# Side-chain substitutions in a minibinder against a YCII-related domain-containing protein

The target, a YCII-related domain-containing protein, has the sequence: MEFLCYHRDRSASMPLRQALLEAHWAYMDGFAKELIARGPTFDAAGENCTGSVHIVDLPDAAAARAFAFDEPNYQAGVYRDVLLRRWRNTLGRTMWEFPGGREGGNRYLVLGLGEGEPVDLTPPSAPADRDDLIAYGPLLSDDGTTWVGTAALVRAPDAATAAAVLRTPERYADIEVHDWSFGGRPTT

The starting 68-residue minibinder is: MRKIRIIIEILFENIDPELNTALSDALREYAKRKGFKRFLVWMAFKKSSSGHVHVLNVEMIDSDERSR

Backbone model:
Amino acid sequence: MEFLCYHRDRSASMPLRQALLEAHWAYMDGFAKELIARGPTFDAAGENCTGSVHIVDLPDAAAARAFAFDEPNYQAGVYRDVLLRRWRNTLGRTMWEFPGGREGGNRYLVLGLGEGEPVDLTPPSAPADRDDLIAYGPLLSDDGTTWVGTAALVRAPDAATAAAVLRTPERYADIEVHDWSFGGRPTT
Amino acid sequence: MRKIRIIIEILFENIDPELNTALSDALREYAKRKGFKRFLVWMAFKKSSSGHVHVLNVEMIDSDERSR
């Protein structure tokens, strides 16, 4: 069962995030096989973290809440809240399998919120070879039967181009676009 | 043994990160002052009869059980 987990920062969180960076990485190392994507969001200036995105495959909603609440930054009071919803991996891959690579362009979290229609569980195909979609899929109701939004991680030149992955923006009651970057331990 | 559950529905047009911060901070401070052991806060969203809402879920738990 897949979940979007988006922790949102309290004011002035950066010193505490820096102090807990290794503890956060060590916690997430225990979920390396379950993680589909991860990375922080930033303010428009790119100076401060505004949140942390983790897309994760877990047994149930109780496991997803435990994942979100046992996390060291949450425990230390870095976050004001966490957005937690079921999600479906339309692309069938992880961010580490993203064909567009980690160089060039800008990256965004795109959230389209508020569509409450029954889902056809046959997903509309997005080509898995797209070099602009790091992650893409519907946000689902708790029972997984209703499409309640869309969450995507997108490589694009700007926020407006990133938002265009929501093909019919008028269907959403709210649209959020956040600067995002690949997270996790640095690679050699 | 004591558990408080608070559910706050905020219409999508009224969502504001400053409002969410004010609510979370006030409820966290109340939980500390009353000696609750755990403070859990998460957001969801749904369609209600009044329109689309963000749902702020808060649980304050008097037990020190950490596996739940």

The binder's second strand pairs with the target strand bearing Val82 and Leu84, and sets binder Phe45 among target Leu83, Arg85, Leu113 and Val148. Its first helix faces a polar patch around target Arg10 and Arg80. All structures are computed, and every statement about binding is a prediction from those models, not a measurement. Each step modifies the current lead, the best design so far.

## Thr21Glu

Thr21Glu is predicted to boost binding greatly and is kept. Threonine only grazes target Arg80, whereas glutamate reaches from the helix to Arg10, Ser11 and Arg80, hydrogen-bonding to the serine's side chain and backbone. These polar contacts probably account for the gain.

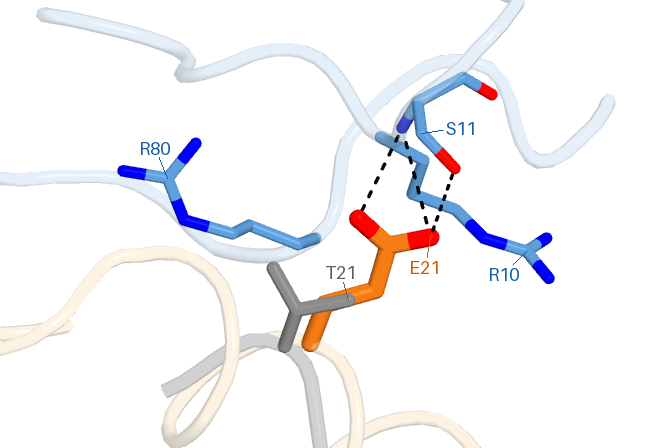
Thr21Glu beside target Arg10, Ser11 and Arg80, with the old side chain gray, the new one orange and target residues blue. Only one of the repeated predictions is pictured each time, with dashes for its possible hydrogen bonds; some don't hold up in repeat predictions, and the text doesn't count them.

## Pro17Glu, Glu21Asp and Phe45Leu

With Pro17Glu, Glu21Asp and Phe45Leu, the design is expected to be a much weaker binder. No reliable complex emerges. Shrinking Phe45 may underfill the target's hydrophobic pocket, but the two helix substitutions could also contribute.

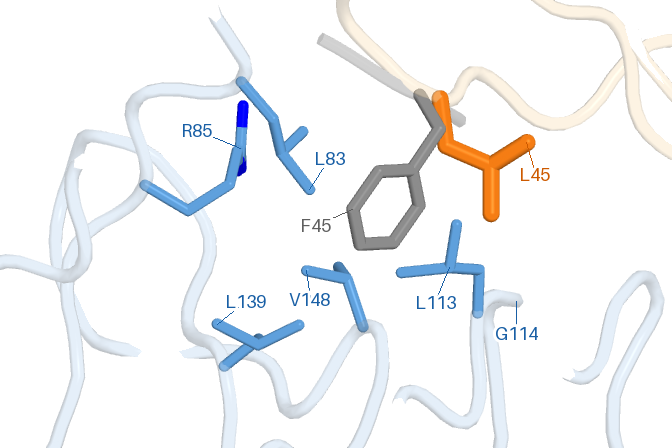
Phe45Leu among target Leu83, Arg85, Leu113, Leu139 and Val148.

## Phe45Glu

Phe45Glu alone is predicted to destabilize the complex severely. The binder cannot be placed with confidence, plausibly because a carboxylate is costly to bury where the ring meets target Leu83, Leu113, Leu139 and Val148.

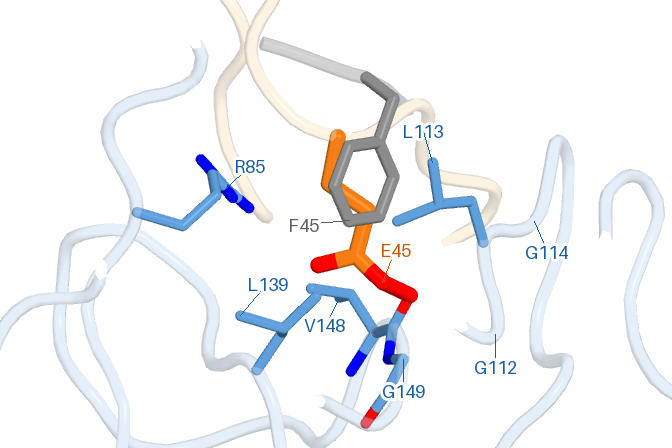
Phe45Glu near target Arg85, Leu113, Leu139 and Val148.

## Asn20Val

The Asn20Val variant is predicted to bind more tightly and becomes the current lead. Valine rests against target Arg80 and Asp81, which asparagine only brushes, suggesting a closer fit for the helix. Binder Lys47 also gains a salt bridge to target Glu115.

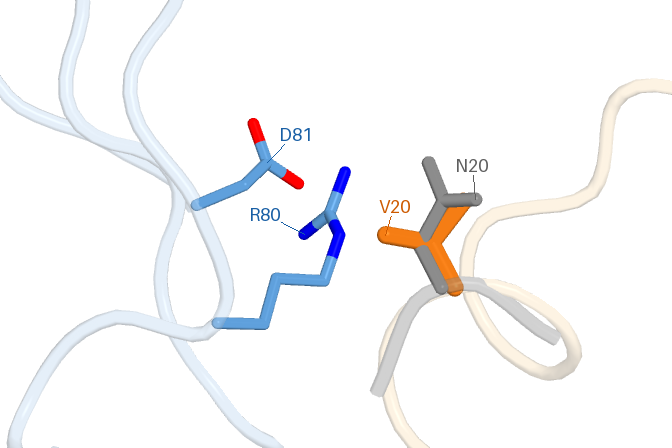
Asn20Val beside target Arg80 and Asp81.

## Pro17Glu

Pro17Glu leaves predicted binding essentially unchanged and is not retained. Glutamate contacts target Arg80 more fully than proline does, but binder Glu21 loses that arginine and the Lys47 salt bridge disappears, perhaps cancelling the benefit.

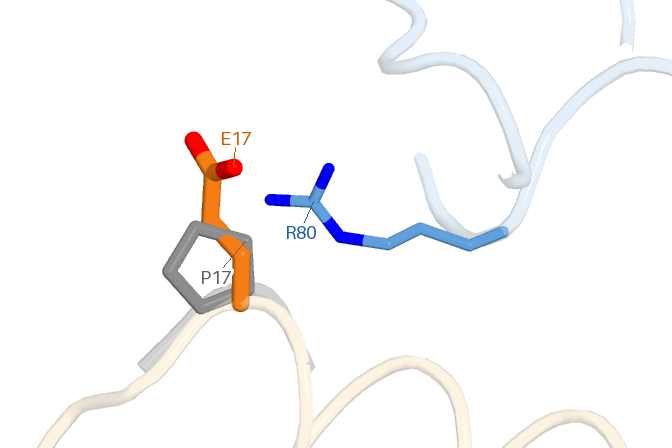
Pro17Glu next to target Arg80.

## Phe12Ala and Trp42Gln

Together, Phe12Ala and Trp42Gln are expected to bind about as well as the current lead, which stays. The binder loop gives up Phe12's contacts with target Leu113, Ala173 and Asp174. Position 42 trades packing against target Arg65, Phe69 and Val82 for hydrogen bonds to Arg65 and the Leu84 backbone, which may compensate.

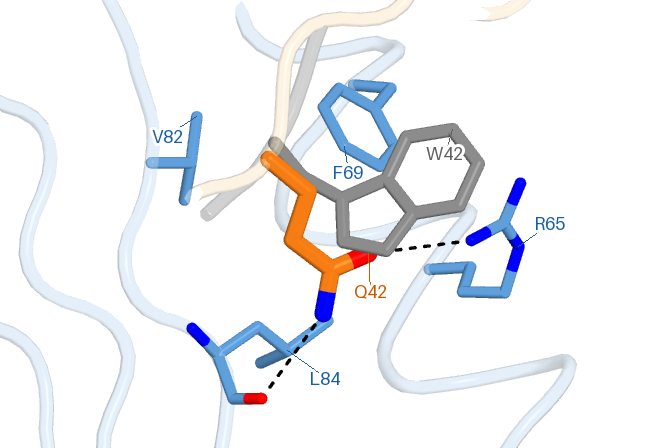
Trp42Gln with target Arg65, Phe69, Val82 and Leu84.

## Val41Phe

Val41Phe is predicted to diminish binding sharply. This strand residue keeps its backbone hydrogen bond to target Tyr74 and its contact with Asp81, but no longer nestles against the tyrosine. Binder Arg28 also loses its bond to the target Tyr79 backbone. The ring is probably too bulky here.

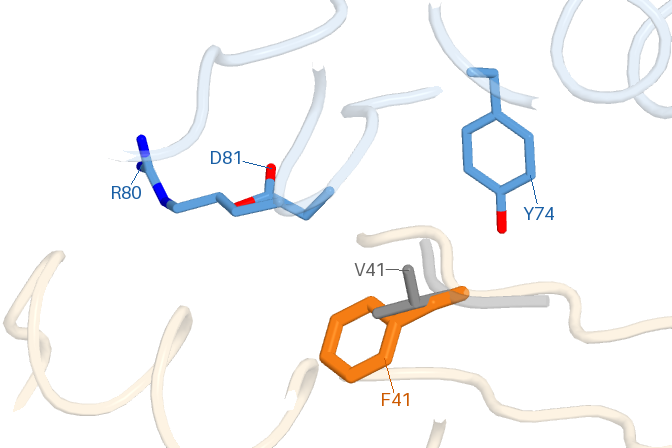
Val41Phe beside target Tyr74, Arg80 and Asp81.

## Glu21Asp and Arg28Tyr

Combining Glu21Asp with Arg28Tyr gives a design predicted to bind far more weakly. Aspartate preserves the hydrogen bonds to target Ser11 but loses Arg80. Tyrosine removes a positive charge near target Arg10, yet scarcely meets that residue and forfeits the bond to Tyr79. Either substitution could loosen the helix's fit.

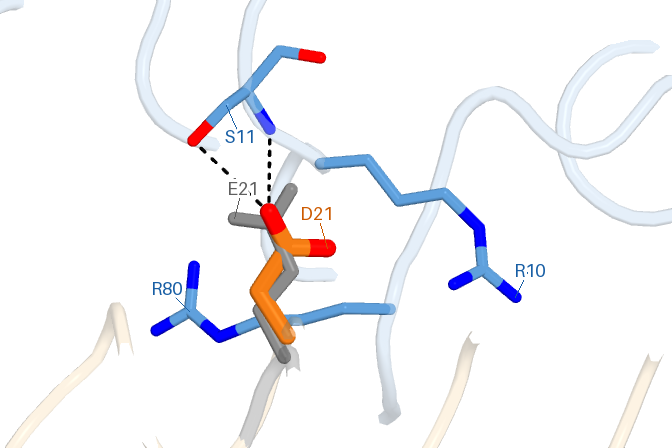
Glu21Asp near target Arg10, Ser11 and Arg80.

## Ala44Glu and Arg66Val

Ala44Glu and Arg66Val are predicted to stabilize the complex, and both carry forward. Binder Arg66 only skims target Asp70, while Val66 lies against target Ala66 and Phe69 and makes a backbone hydrogen bond to Arg65. Glu44 exchanges alanine's marginal contact with target Leu83 for a position near the like-charged Asp142. The valine looks the likelier contributor, although this step cannot separate them.

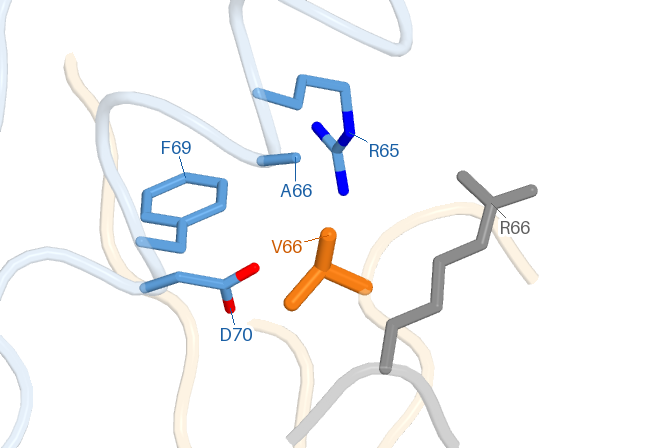
Arg66Val, with the old binder laid onto the new pose, near target Arg65, Ala66, Phe69 and Asp70.

## Glu21Asn, Arg28Trp and Val41Ala

The design carrying Glu21Asn, Arg28Trp and Val41Ala is expected to be a stronger binder and takes over as the current lead. Asparagine keeps the hydrogen bonds to target Ser11 and, unlike aspartate, still touches Arg80. Tryptophan gives up the bond to target Tyr79 but leans on Arg10 and Gly77, replacing likely charge repulsion with packing.

Alanine maintains the backbone bonds to target Tyr74 and Val82. Like phenylalanine, it loses the packing against Tyr74, so bulk better explains that earlier result. No single substitution can be credited with the gain.

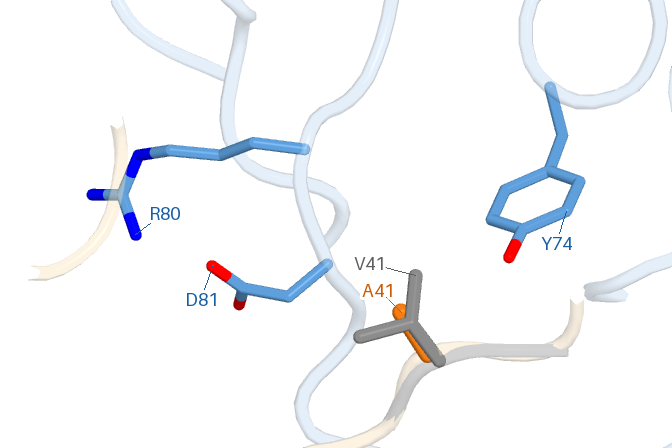
Val41Ala beside target Tyr74, Arg80 and Asp81.

## Ala41Asp, Glu44Trp and Phe45Glu

Ala41Asp, Glu44Trp and Phe45Glu are predicted to diminish binding greatly, leaving no dependable pose. Phe45Glu, already damaging alone, may suffice to explain this. Tryptophan also removes the salt bridge that Glu44 makes to target Arg85 in the current lead, and Asp41 puts an acid where alanine meets target Asp81.

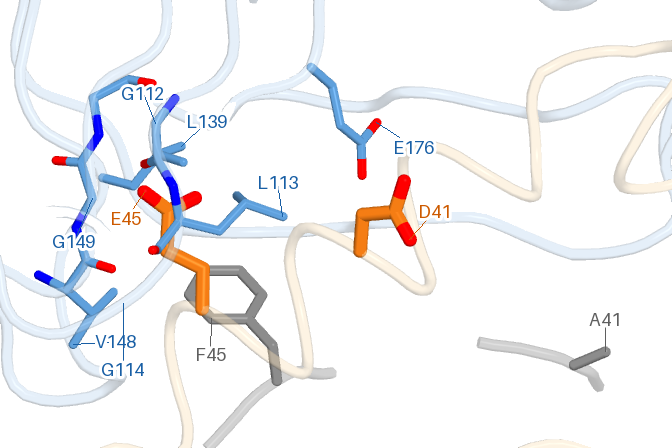
Ala41Asp and Phe45Glu, laid onto the earlier design's pose, with target Leu113, Leu139, Val148 and Glu176.

## Arg38Ile, Ala41Pro and Met43Phe

A much weaker binder is expected from Arg38Ile, Ala41Pro and Met43Phe, and its placement is uncertain. Isoleucine cannot reproduce the salt bridge to target Asp70, proline lacks the amide hydrogen used in strand pairing, and phenylalanine may crowd target Asp81. Any of these could be responsible.

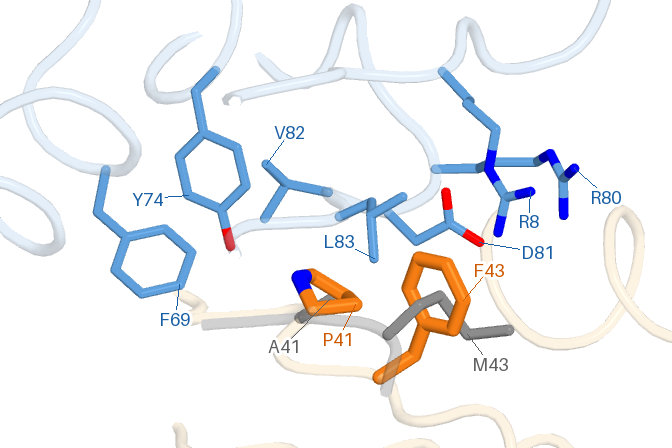
Ala41Pro and Met43Phe near target Tyr74, Asp81, Val82 and Leu83.

## Arg33Asn

Arg33Asn makes no appreciable difference to predicted binding and is set aside. Neither side chain at this helix position engages the target consistently.

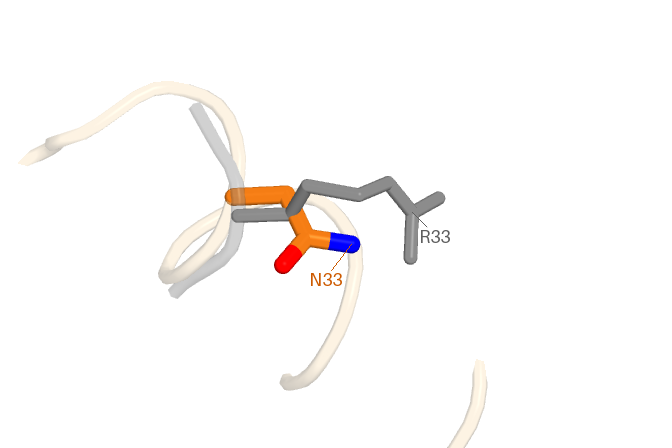
Arg33Asn, with no target residue close enough to draw.

## Phe39Val, Leu40Phe and Glu59Trp

Phe39Val, Leu40Phe and Glu59Trp are predicted to destabilize the complex markedly. Positions 39 and 40 keep their respective contacts with target Tyr74 and Phe69, and position 59 loses only a glancing one with Arg65, so local contacts explain little. Farther away, binder Asn21 loses much of its hold on target Ser11, which may indicate a shifted helix.

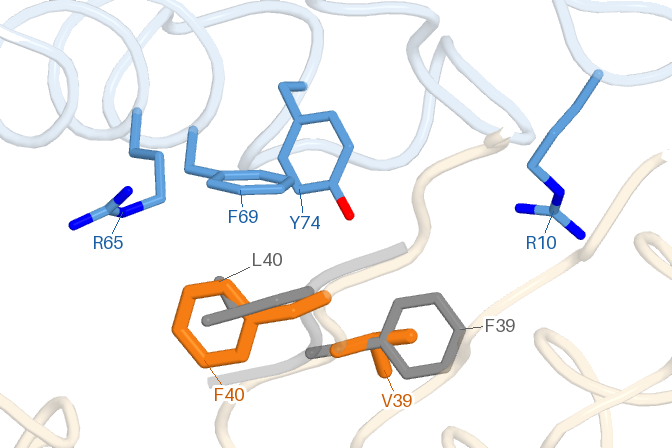
Leu40Phe and Phe39Val with target Arg10, Arg65, Phe69 and Tyr74.

## His52Lys

The His52Lys variant is predicted to bind more weakly. On the third strand, lysine keeps histidine's contact with target Ala173 but not Glu115. Binder Phe45 also loses target Leu83 and Val148, and binder Phe12 loses target Leu113, so the cost may lie in disturbed packing nearby.

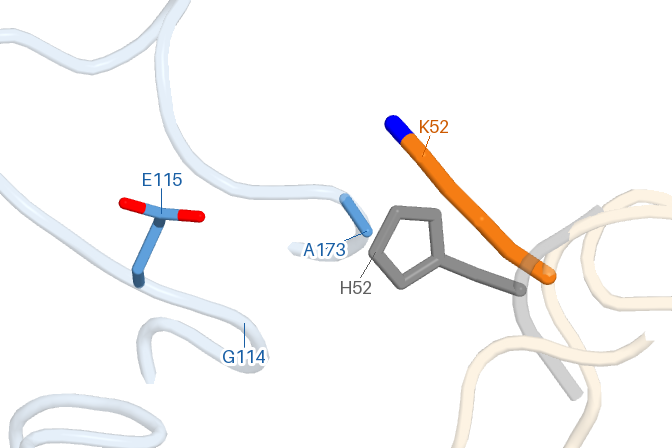
His52Lys beside target Gly114, Glu115 and Ala173.

## The final design and what the target favors

The best design comes from the tenth step. It carries Asn20Val, Thr21Asn, Arg28Trp, Val41Ala, Ala44Glu and Arg66Val, and is predicted to bind far more tightly than the start, although Val66's contacts do not persist in its model.

Its sequence is: MRKIRIIIEILFENIDPELVNALSDALWEYAKRKGFKRFLAWMEFKKSSSGHVHVLNVEMIDSDEVSR

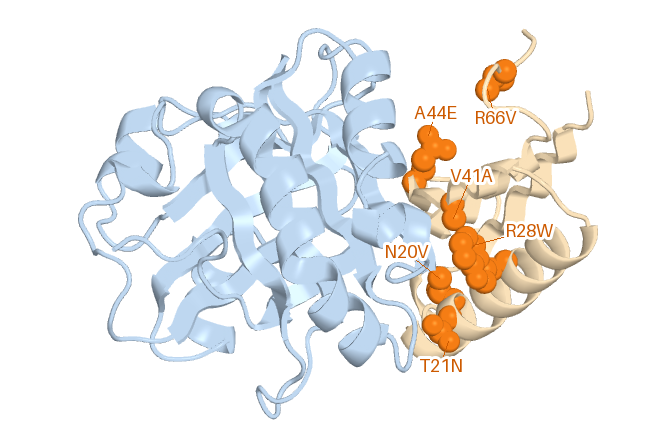
The final complex, with the target pale blue, the binder pale orange and side chains that differ from the start as orange spheres.

The predictions favor a binder strand that pairs with target Val82, with a small residue such as alanine or valine at position 41 and phenylalanine at 45 against target Leu83, Leu113 and Val148. Binder Arg38, Glu44 and Lys47 add salt bridges along this strand, and histidine is preferred to lysine at 52.

On the binder helix, they favor valine at 20 and a hydrogen-bonding residue at 21 that reaches both target Ser11 and Arg80. In the best combination, binder Asp25 and Trp28 engage target Arg10. The clearest things to avoid are an acid at 45 and a bulky ring at 41. Aspartate at 21, leucine at 45, and proline or aspartate at 41 are also suspect, but appear only alongside other substitutions.